# Fitting an antibody Fv to an ABM domain-containing protein

A helix-borne lysine sits at the heart of this site on the target, an ABM domain-containing protein, where loops from both antibody chains meet it. All structures here are computed, and every binding outcome is a prediction from a modelled interface, not a measurement.

Target: MAVKAYLEITMQIPAENRKAAAKVYSDYRKPFLETIPGAESKALLVRDEDVQVLHGFDSIEHAEDYLKSEMFTKHVFPCLKPTWTADPEVRIFSVVG

Starting design: VH: EVQLVQSGAEVKKPGSSVKVSCKASGGTFNPYVVSWVRQAPGQGLEWMGGIYVLLNLKNYAQKFQGRVTITADESTSTAYMELSSLRSEDTAVYYCARTDYIDPDDEITSWGQGTLVTVSS VL: NFMLTQPHSVSESPGKTVTISCTRSSGDIGSRPVYWYQQRPGSAPTTVIYRHDKRPSGVPDRFSGSIDSSSNSASLTISGLKTEDEADYYCQSMESFLSHPVFGGGTKLTVL

Predicted structure:
Amino acid sequence: MAVKAYLEITMQIPAENRKAAAKVYSDYRKPFLETIPGAESKALLVRDEDVQVLHGFDSIEHAEDYLKSEMFTKHVFPCLKPTWTADPEVRIFSVVG
Amino acid sequence: EVQLVQSGAEVKKPGSSVKVSCKASGGTFNPYVVSWVRQAPGQGLEWMGGIYVLLNLKNYAQKFQGRVTITADESTSTAYMELSSLRSEDTAVYYCARTDYIDPDDEITSWGQGTLVTVSS
Amino acid sequence: NFMLTQPHSVSESPGKTVTISCTRSSGDIGSRPVYWYQQRPGSAPTTVIYRHDKRPSGVPDRFSGSIDSSSNSASLTISGLKTEDEADYYCQSMESFLSHPVFGGGTKLTVL
């Protein structure tokens, strides 16, 4: 099983909210990898400027399905929303090569 | 099932703007996309743009880029489409279509009743 | 970026079966969901088929959808044709659920 697509969700999260955001990531990492169709990897990436969750999928379609899923729409997104100061940047990429 | 009610017909002059509303009722708590589709007299369906409301993710057909603005207000369950710099060829019935995603493999699409916009001098 | 091509019109007698085609110009027809909408004169479209072959609640089972990879097309089939089936029919597919629905040009069904 190889990663064929990446979903990037990049968020403007001020320092005082980063612990809360990291907890949401930690709480849902294992359930994501175990139950979300096509889920291959999940990483939390941090810069001074922003925070990104990088999701690896076996297809673009599975990445899109995650954005429509109960886990994302009813659990992950509502828990992350209070931590950011602007709408997240959401991008899906195909892996080439 | 979600029902969509659109704002009433409008008569507009060239160069003006129109804003059409699309209010949902009887809805579910599913994630959804609202698309705006128009139909000129005697013509087929033409997609203008849409919004995935949860994430405020918008996309516009290239033909309308720069003239169309799509927004949503979750508190009133209402989506809006505004078309600026109107021309006579913008005379059409404007529909909203809402797709509710039940799960990754299942969805339901509902259509509003349509809003006639007539652009005449 | 692809187009969906439908015949301009089809006609058939009550009680018979009609098939309306929807051919995709590039990319695999099966790679994305295909939808079919019915539009009666003066009315808004309504969904008769979603995700290739599924019927919404309330749509008669004489409406069916299918995919054919060899011709790169989708089909709407209406059996037991009734006069109230006289309408325009549109297929739709998309590049992504976030953007770019693509509509076919529509097919006028006449029931003679």

Numbering runs sequentially along each chain. Antibody residues carry VH or VL, and all others belong to the target. At the start, VH Pro31, VH Tyr101 and VL Phe97 surround that lysine, Lys68, while CDR-H2 covers Phe72, Phe77 and Val90.

## 1. VH F29D + VH Y52F

The modelled interaction gets stronger, and this mutant becomes the working design. In CDR-H1, VH Phe29 only grazes Lys74, whereas aspartate makes a backbone hydrogen bond with it. VH Phe52 lacks the hydroxyl that bonded to the Leu67 backbone and rests against that residue instead.

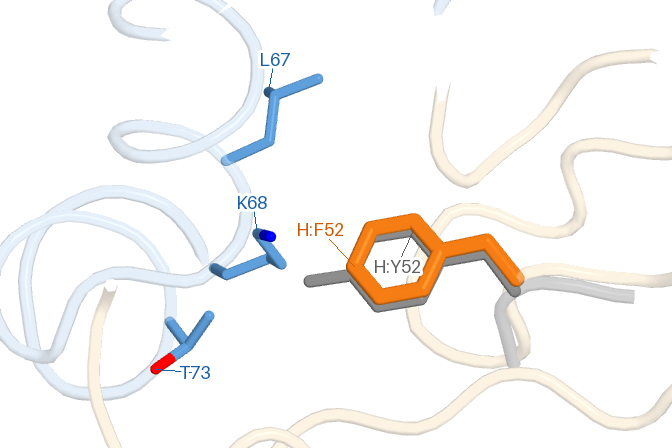
VH Y52F beside target Leu67, Lys68 and Thr73, with the old side chain gray, the new one orange and the target blue. Each close-up shows one of several predicted models, with close polar atoms joined by dashes; the description keeps to bonds found in a majority of the models.

## 2. VH L55Y + VL R32D

This mutant is predicted to bind far more weakly and is dropped. No reliable pose emerges. Beforehand, VH Leu55 lies against Phe72 and Phe77, and VL Arg32 in CDR-L1 forms salt bridges with Glu61 and Glu64. Tyrosine may crowd the rings, and aspartate probably repels the glutamates.

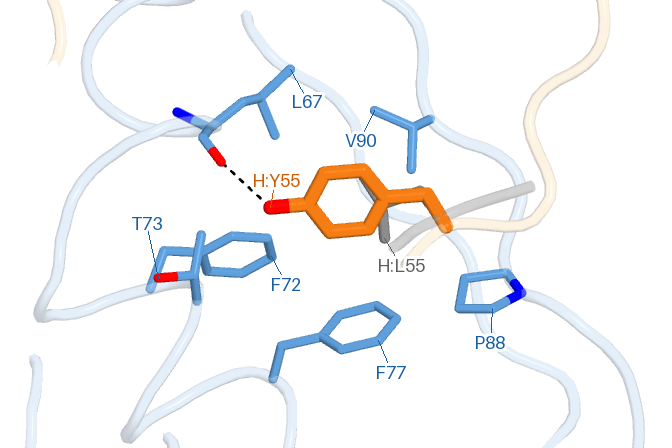
VH L55Y with target Leu67, Phe72, Phe77 and Val90.

## 3. VH L57T + VH P104H

These swaps are expected to hurt, so the working design stands. VH Leu57 packs against Val90, which the shorter, more polar threonine scarcely reaches. In CDR-H3, histidine keeps only a trace of the contact between VH Pro104 and Asp65. Either loosening could be responsible.

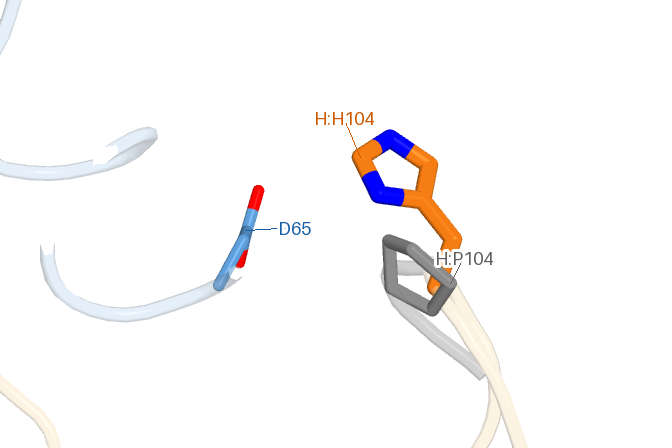
VH P104H next to target Asp65.

## 4. VH L54I + VH L55F

The modelled interaction gets much weaker, and neither swap is kept. VH Leu54 touches Phe72, Thr73 and Phe77, but isoleucine, branching nearer the backbone, loses Phe72. VH Phe55 retains both target rings and adds Leu67. Shape may matter more here than hydrophobic bulk.

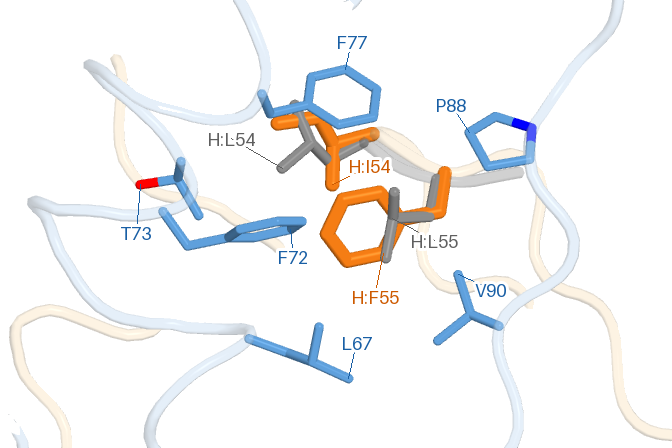
VH L54I + VH L55F among target Leu67, Phe72, Thr73 and Phe77.

## 5. VL R32H + VL F97H

Weaker binding is predicted, and the mutant is set aside. VL His32, probably mostly neutral, loses arginine's salt bridges and just brushes Glu61. In CDR-L3, VL His97 trades phenylalanine's packing against Glu64 and Lys68 for glancing contact with Ile60 and Ser94. Elsewhere, VH Leu55 gains Leu67, but VH Asn56 loses its hydrogen bond to Asp87.

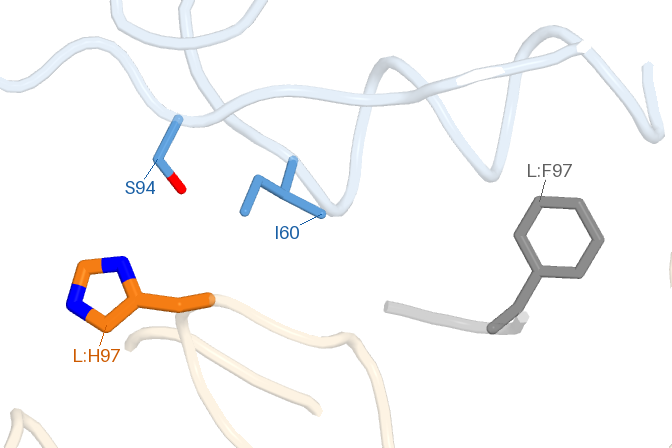
VL F97H near target Ile60 and Ser94, with the old binder laid onto the new pose.

## 6. VH P31D + VL F97Y

The pair is expected to hurt badly and is discarded. VH Pro31 normally leans on Lys68 and Thr73, and VL Phe97 on Glu64 and Lys68. The mutant cannot be placed with confidence, so a penalty for burying new polar groups is only a guess.

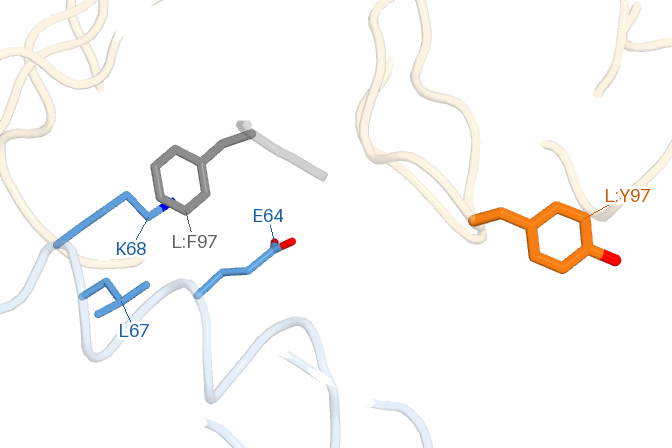
VL F97Y laid onto the earlier design's pose, beside target Glu64, Leu67 and Lys68.

## 7. VH L55I + VL H100Y

This mutant is predicted to bind more weakly and goes no further. VH Ile55 keeps Phe72 and Phe77 and adds Val90, while neither residue at VL 100 in CDR-L3 steadily touches the target. The contacts do not explain the decline.

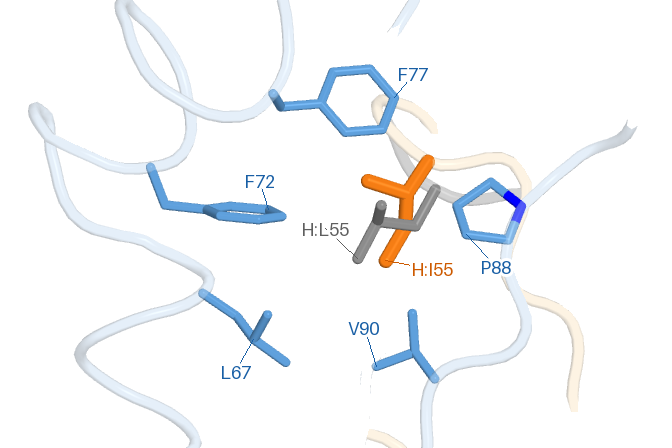
VH L55I with target Phe72, Phe77 and Val90.

## 8. VH Y101R + VH P104E

Predicted binding falls sharply, leaving the working design unchanged and the mutant without a dependable pose. Both swaps put like charges together: arginine replaces the tyrosine lying against Lys68, and glutamate replaces the proline against Asp65. Repulsion is a plausible cause.

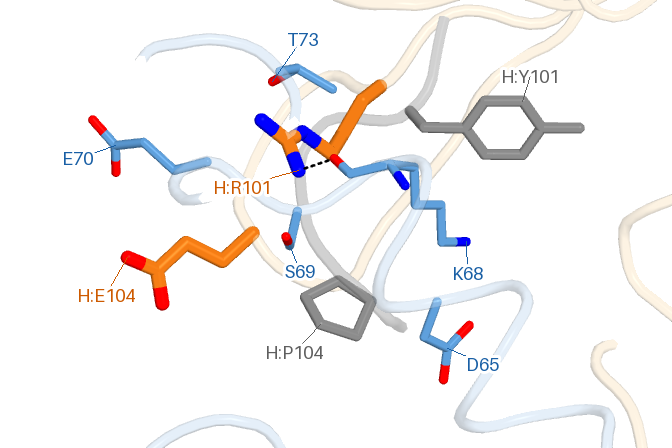
VH Y101R + VH P104E near target Asp65, Lys68, Ser69 and Glu70.

## 9. VH F52Y + VH D103T

This mutant is predicted to bind more tightly, and both swaps enter the working design. Restored VH Tyr52 again hydrogen-bonds to the Leu67 backbone. VH 103 makes no steady contact as aspartate or threonine, but neighbouring VH Pro104 gains packing and a backbone hydrogen bond with Lys68. Threonine may reshape CDR-H3, though its share cannot be separated from tyrosine's.

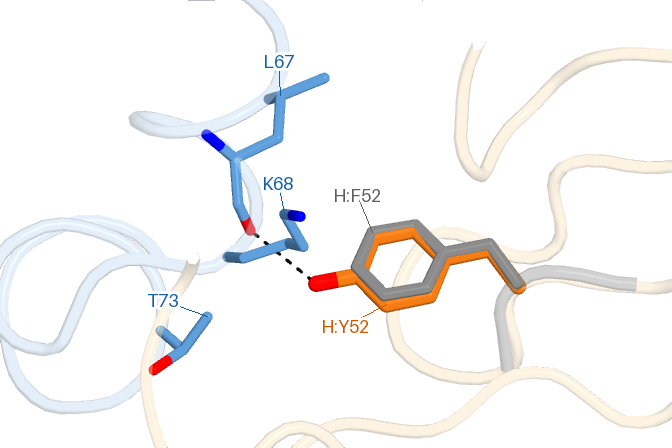
VH F52Y beside target Leu67, Lys68 and Thr73.

## 10. VH T103G + VL M94N

The modelled interaction gets weaker, so both swaps are dropped. Neither VH 103 nor VL 94, in CDR-L3, holds the target before or after. Yet VH Pro104 loses its packing against Asp65 and Lys68 and its backbone hydrogen bond. Flexible glycine or polar asparagine may unsettle the loops indirectly.

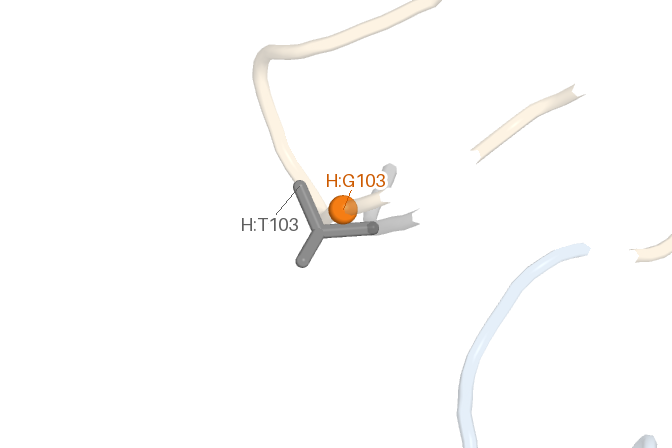
VH T103G, with no target residue close enough to draw.

## 11. VH Y52T + VH P104Q

Much weaker binding is predicted, and the working design stays. The mutant has no trustworthy pose. Threonine is probably too short to reproduce the bond from VH Tyr52 to Leu67, and glutamine lacks the rigid ring that VH Pro104 sets against Asp65, Lys68 and Ser69.

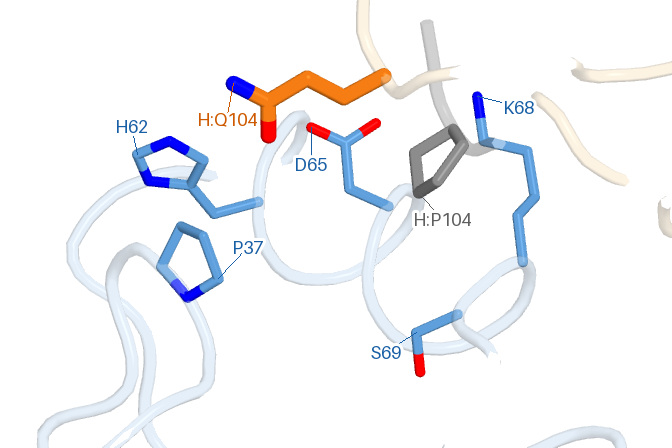
VH P104Q with target Asp65, Lys68 and Ser69.

## 12. VH Y101Q + VL F97D

These swaps are expected to hurt greatly and are not kept. Both remove aromatic rings that lie against Lys68, and no convincing pose remains. The lysine's long hydrocarbon stem may favor such cover, while VL Asp97 could also repel Glu64.

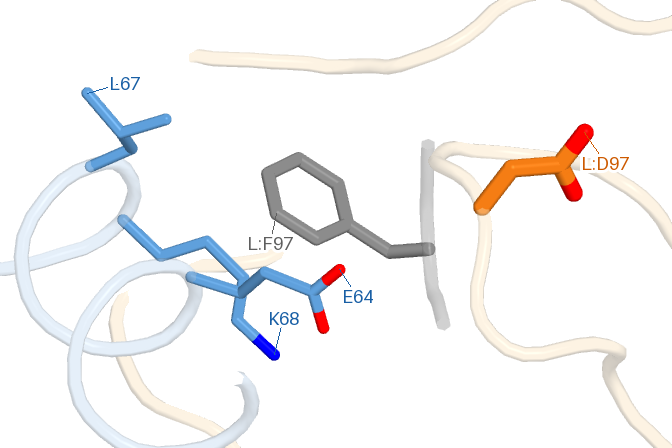
VL F97D laid onto the earlier design's pose, near target Glu64, Leu67 and Lys68.

## 13. VH L55F + VH Y101F

The mutant is predicted to bind more weakly and is set aside. VH Phe55 spreads beyond Phe72 and Phe77 to Leu67, Pro88 and Val90, while VH Leu57 loses Val90, suggesting that the ring displaces its neighbour. VH Phe101 still meets Lys68, though the missing hydroxyl may also matter.

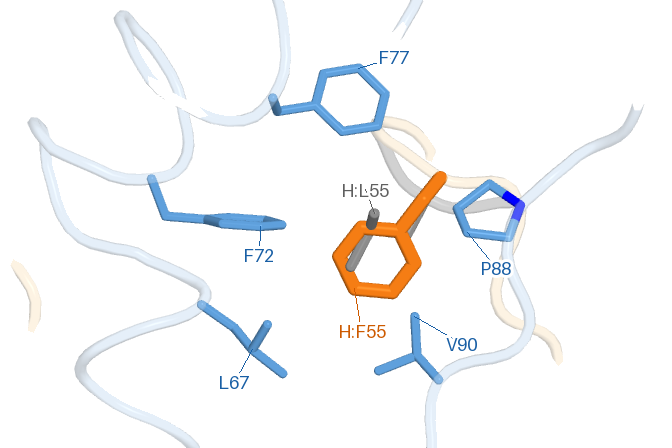
VH L55F among target Leu67, Phe72, Phe77, Pro88 and Val90.

## 14. VL S96T + VL F97P

The modelled interaction weakens, and CDR-L3 stays as it was. VL Ser96 hydrogen-bonds to Glu64, which threonine only skims. VL Pro97 contacts Ile60 and Glu64 but leaves Lys68, and VH Pro104 loses its backbone bond to that lysine. The disturbance appears to reach across both chains.

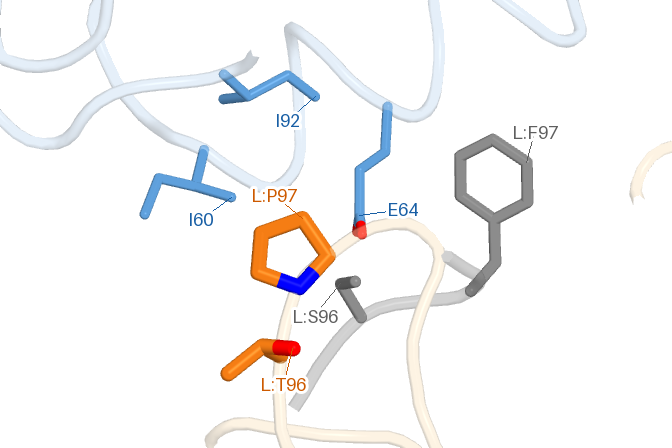
VL S96T + VL F97P near target Ile60, Glu64 and Ile92, with the old binder laid onto the new pose.

## 15. VH L54I + VL R32Y

Together these swaps are expected to hurt, and neither is retained. VH Ile54 again loses Phe72. VL Tyr32 has no lasting contact where arginine paired with Glu61 and Glu64. New packing between VH Asn56 and Asp87 apparently cannot compensate.

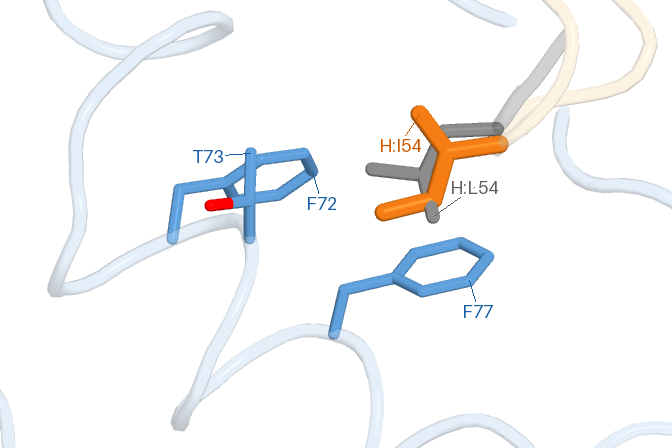
VH L54I beside target Phe72, Thr73 and Phe77.

## 16. VH I108T + VL P101A

The pair is expected to help and joins the working design. Neither position, in CDR-H3 and CDR-L3 respectively, steadily touches the target before or after. Contacts do not explain the gain, although a change in loop support is possible.

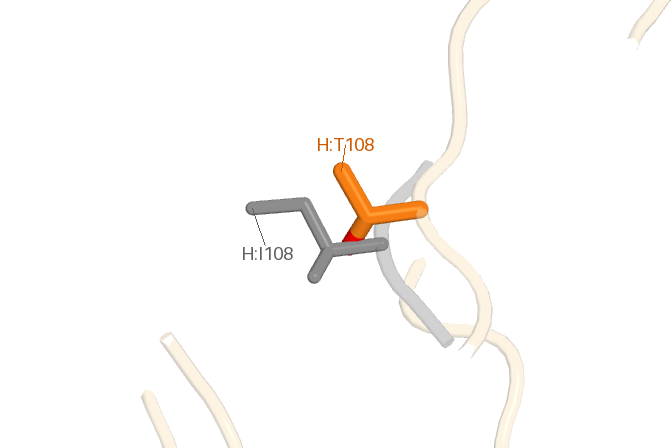
VH I108T, with no target residue near enough to show.

## The final design

Mutant 16 is the best overall, with a confidently modelled interface, and is predicted to bind far more tightly than the start. It carries VH F29D + VH D103T + VH I108T + VL P101A. Of these residues, only VH Asp29 steadily contacts the target, now adding a salt bridge to its backbone hydrogen bond with Lys74.

Final design: VH: EVQLVQSGAEVKKPGSSVKVSCKASGGTDNPYVVSWVRQAPGQGLEWMGGIYVLLNLKNYAQKFQGRVTITADESTSTAYMELSSLRSEDTAVYYCARTDYITPDDETTSWGQGTLVTVSS VL: NFMLTQPHSVSESPGKTVTISCTRSSGDIGSRPVYWYQQRPGSAPTTVIYRHDKRPSGVPDRFSGSIDSSSNSASLTISGLKTEDEADYYCQSMESFLSHAVFGGGTKLTVL

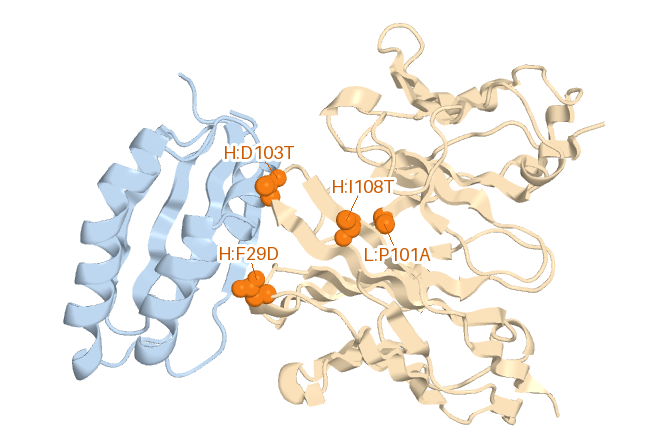
The final complex, with the target pale blue, the binder pale orange and side chains that differ from the start as orange spheres.

## What this target wants

Because the swaps come in pairs, preferences at single positions are inferences. Around Lys68, the predictions favor uncharged rings: prolines at VH 31 and VH 104, tyrosine at VH 101 and phenylalanine at VL 97. Over Phe72, Phe77 and Val90, they favor leucines at VH 54, VH 55 and VH 57.

The favored polar partners are VH Asp29 for Lys74, VH Tyr52 for the Leu67 backbone, VH Asn56 for Asp87, and VL Arg32 and VL Ser96 for Glu64. Behind the interface, threonines at VH 103 and VH 108 and alanine at VL 101 accompany predicted gains.

The predictions argue against replacing the CDR-H2 leucines with aromatic or beta-branched residues, removing the positive charge facing Glu61 and Glu64, or exchanging the rings around Lys68 for charged or more polar side chains.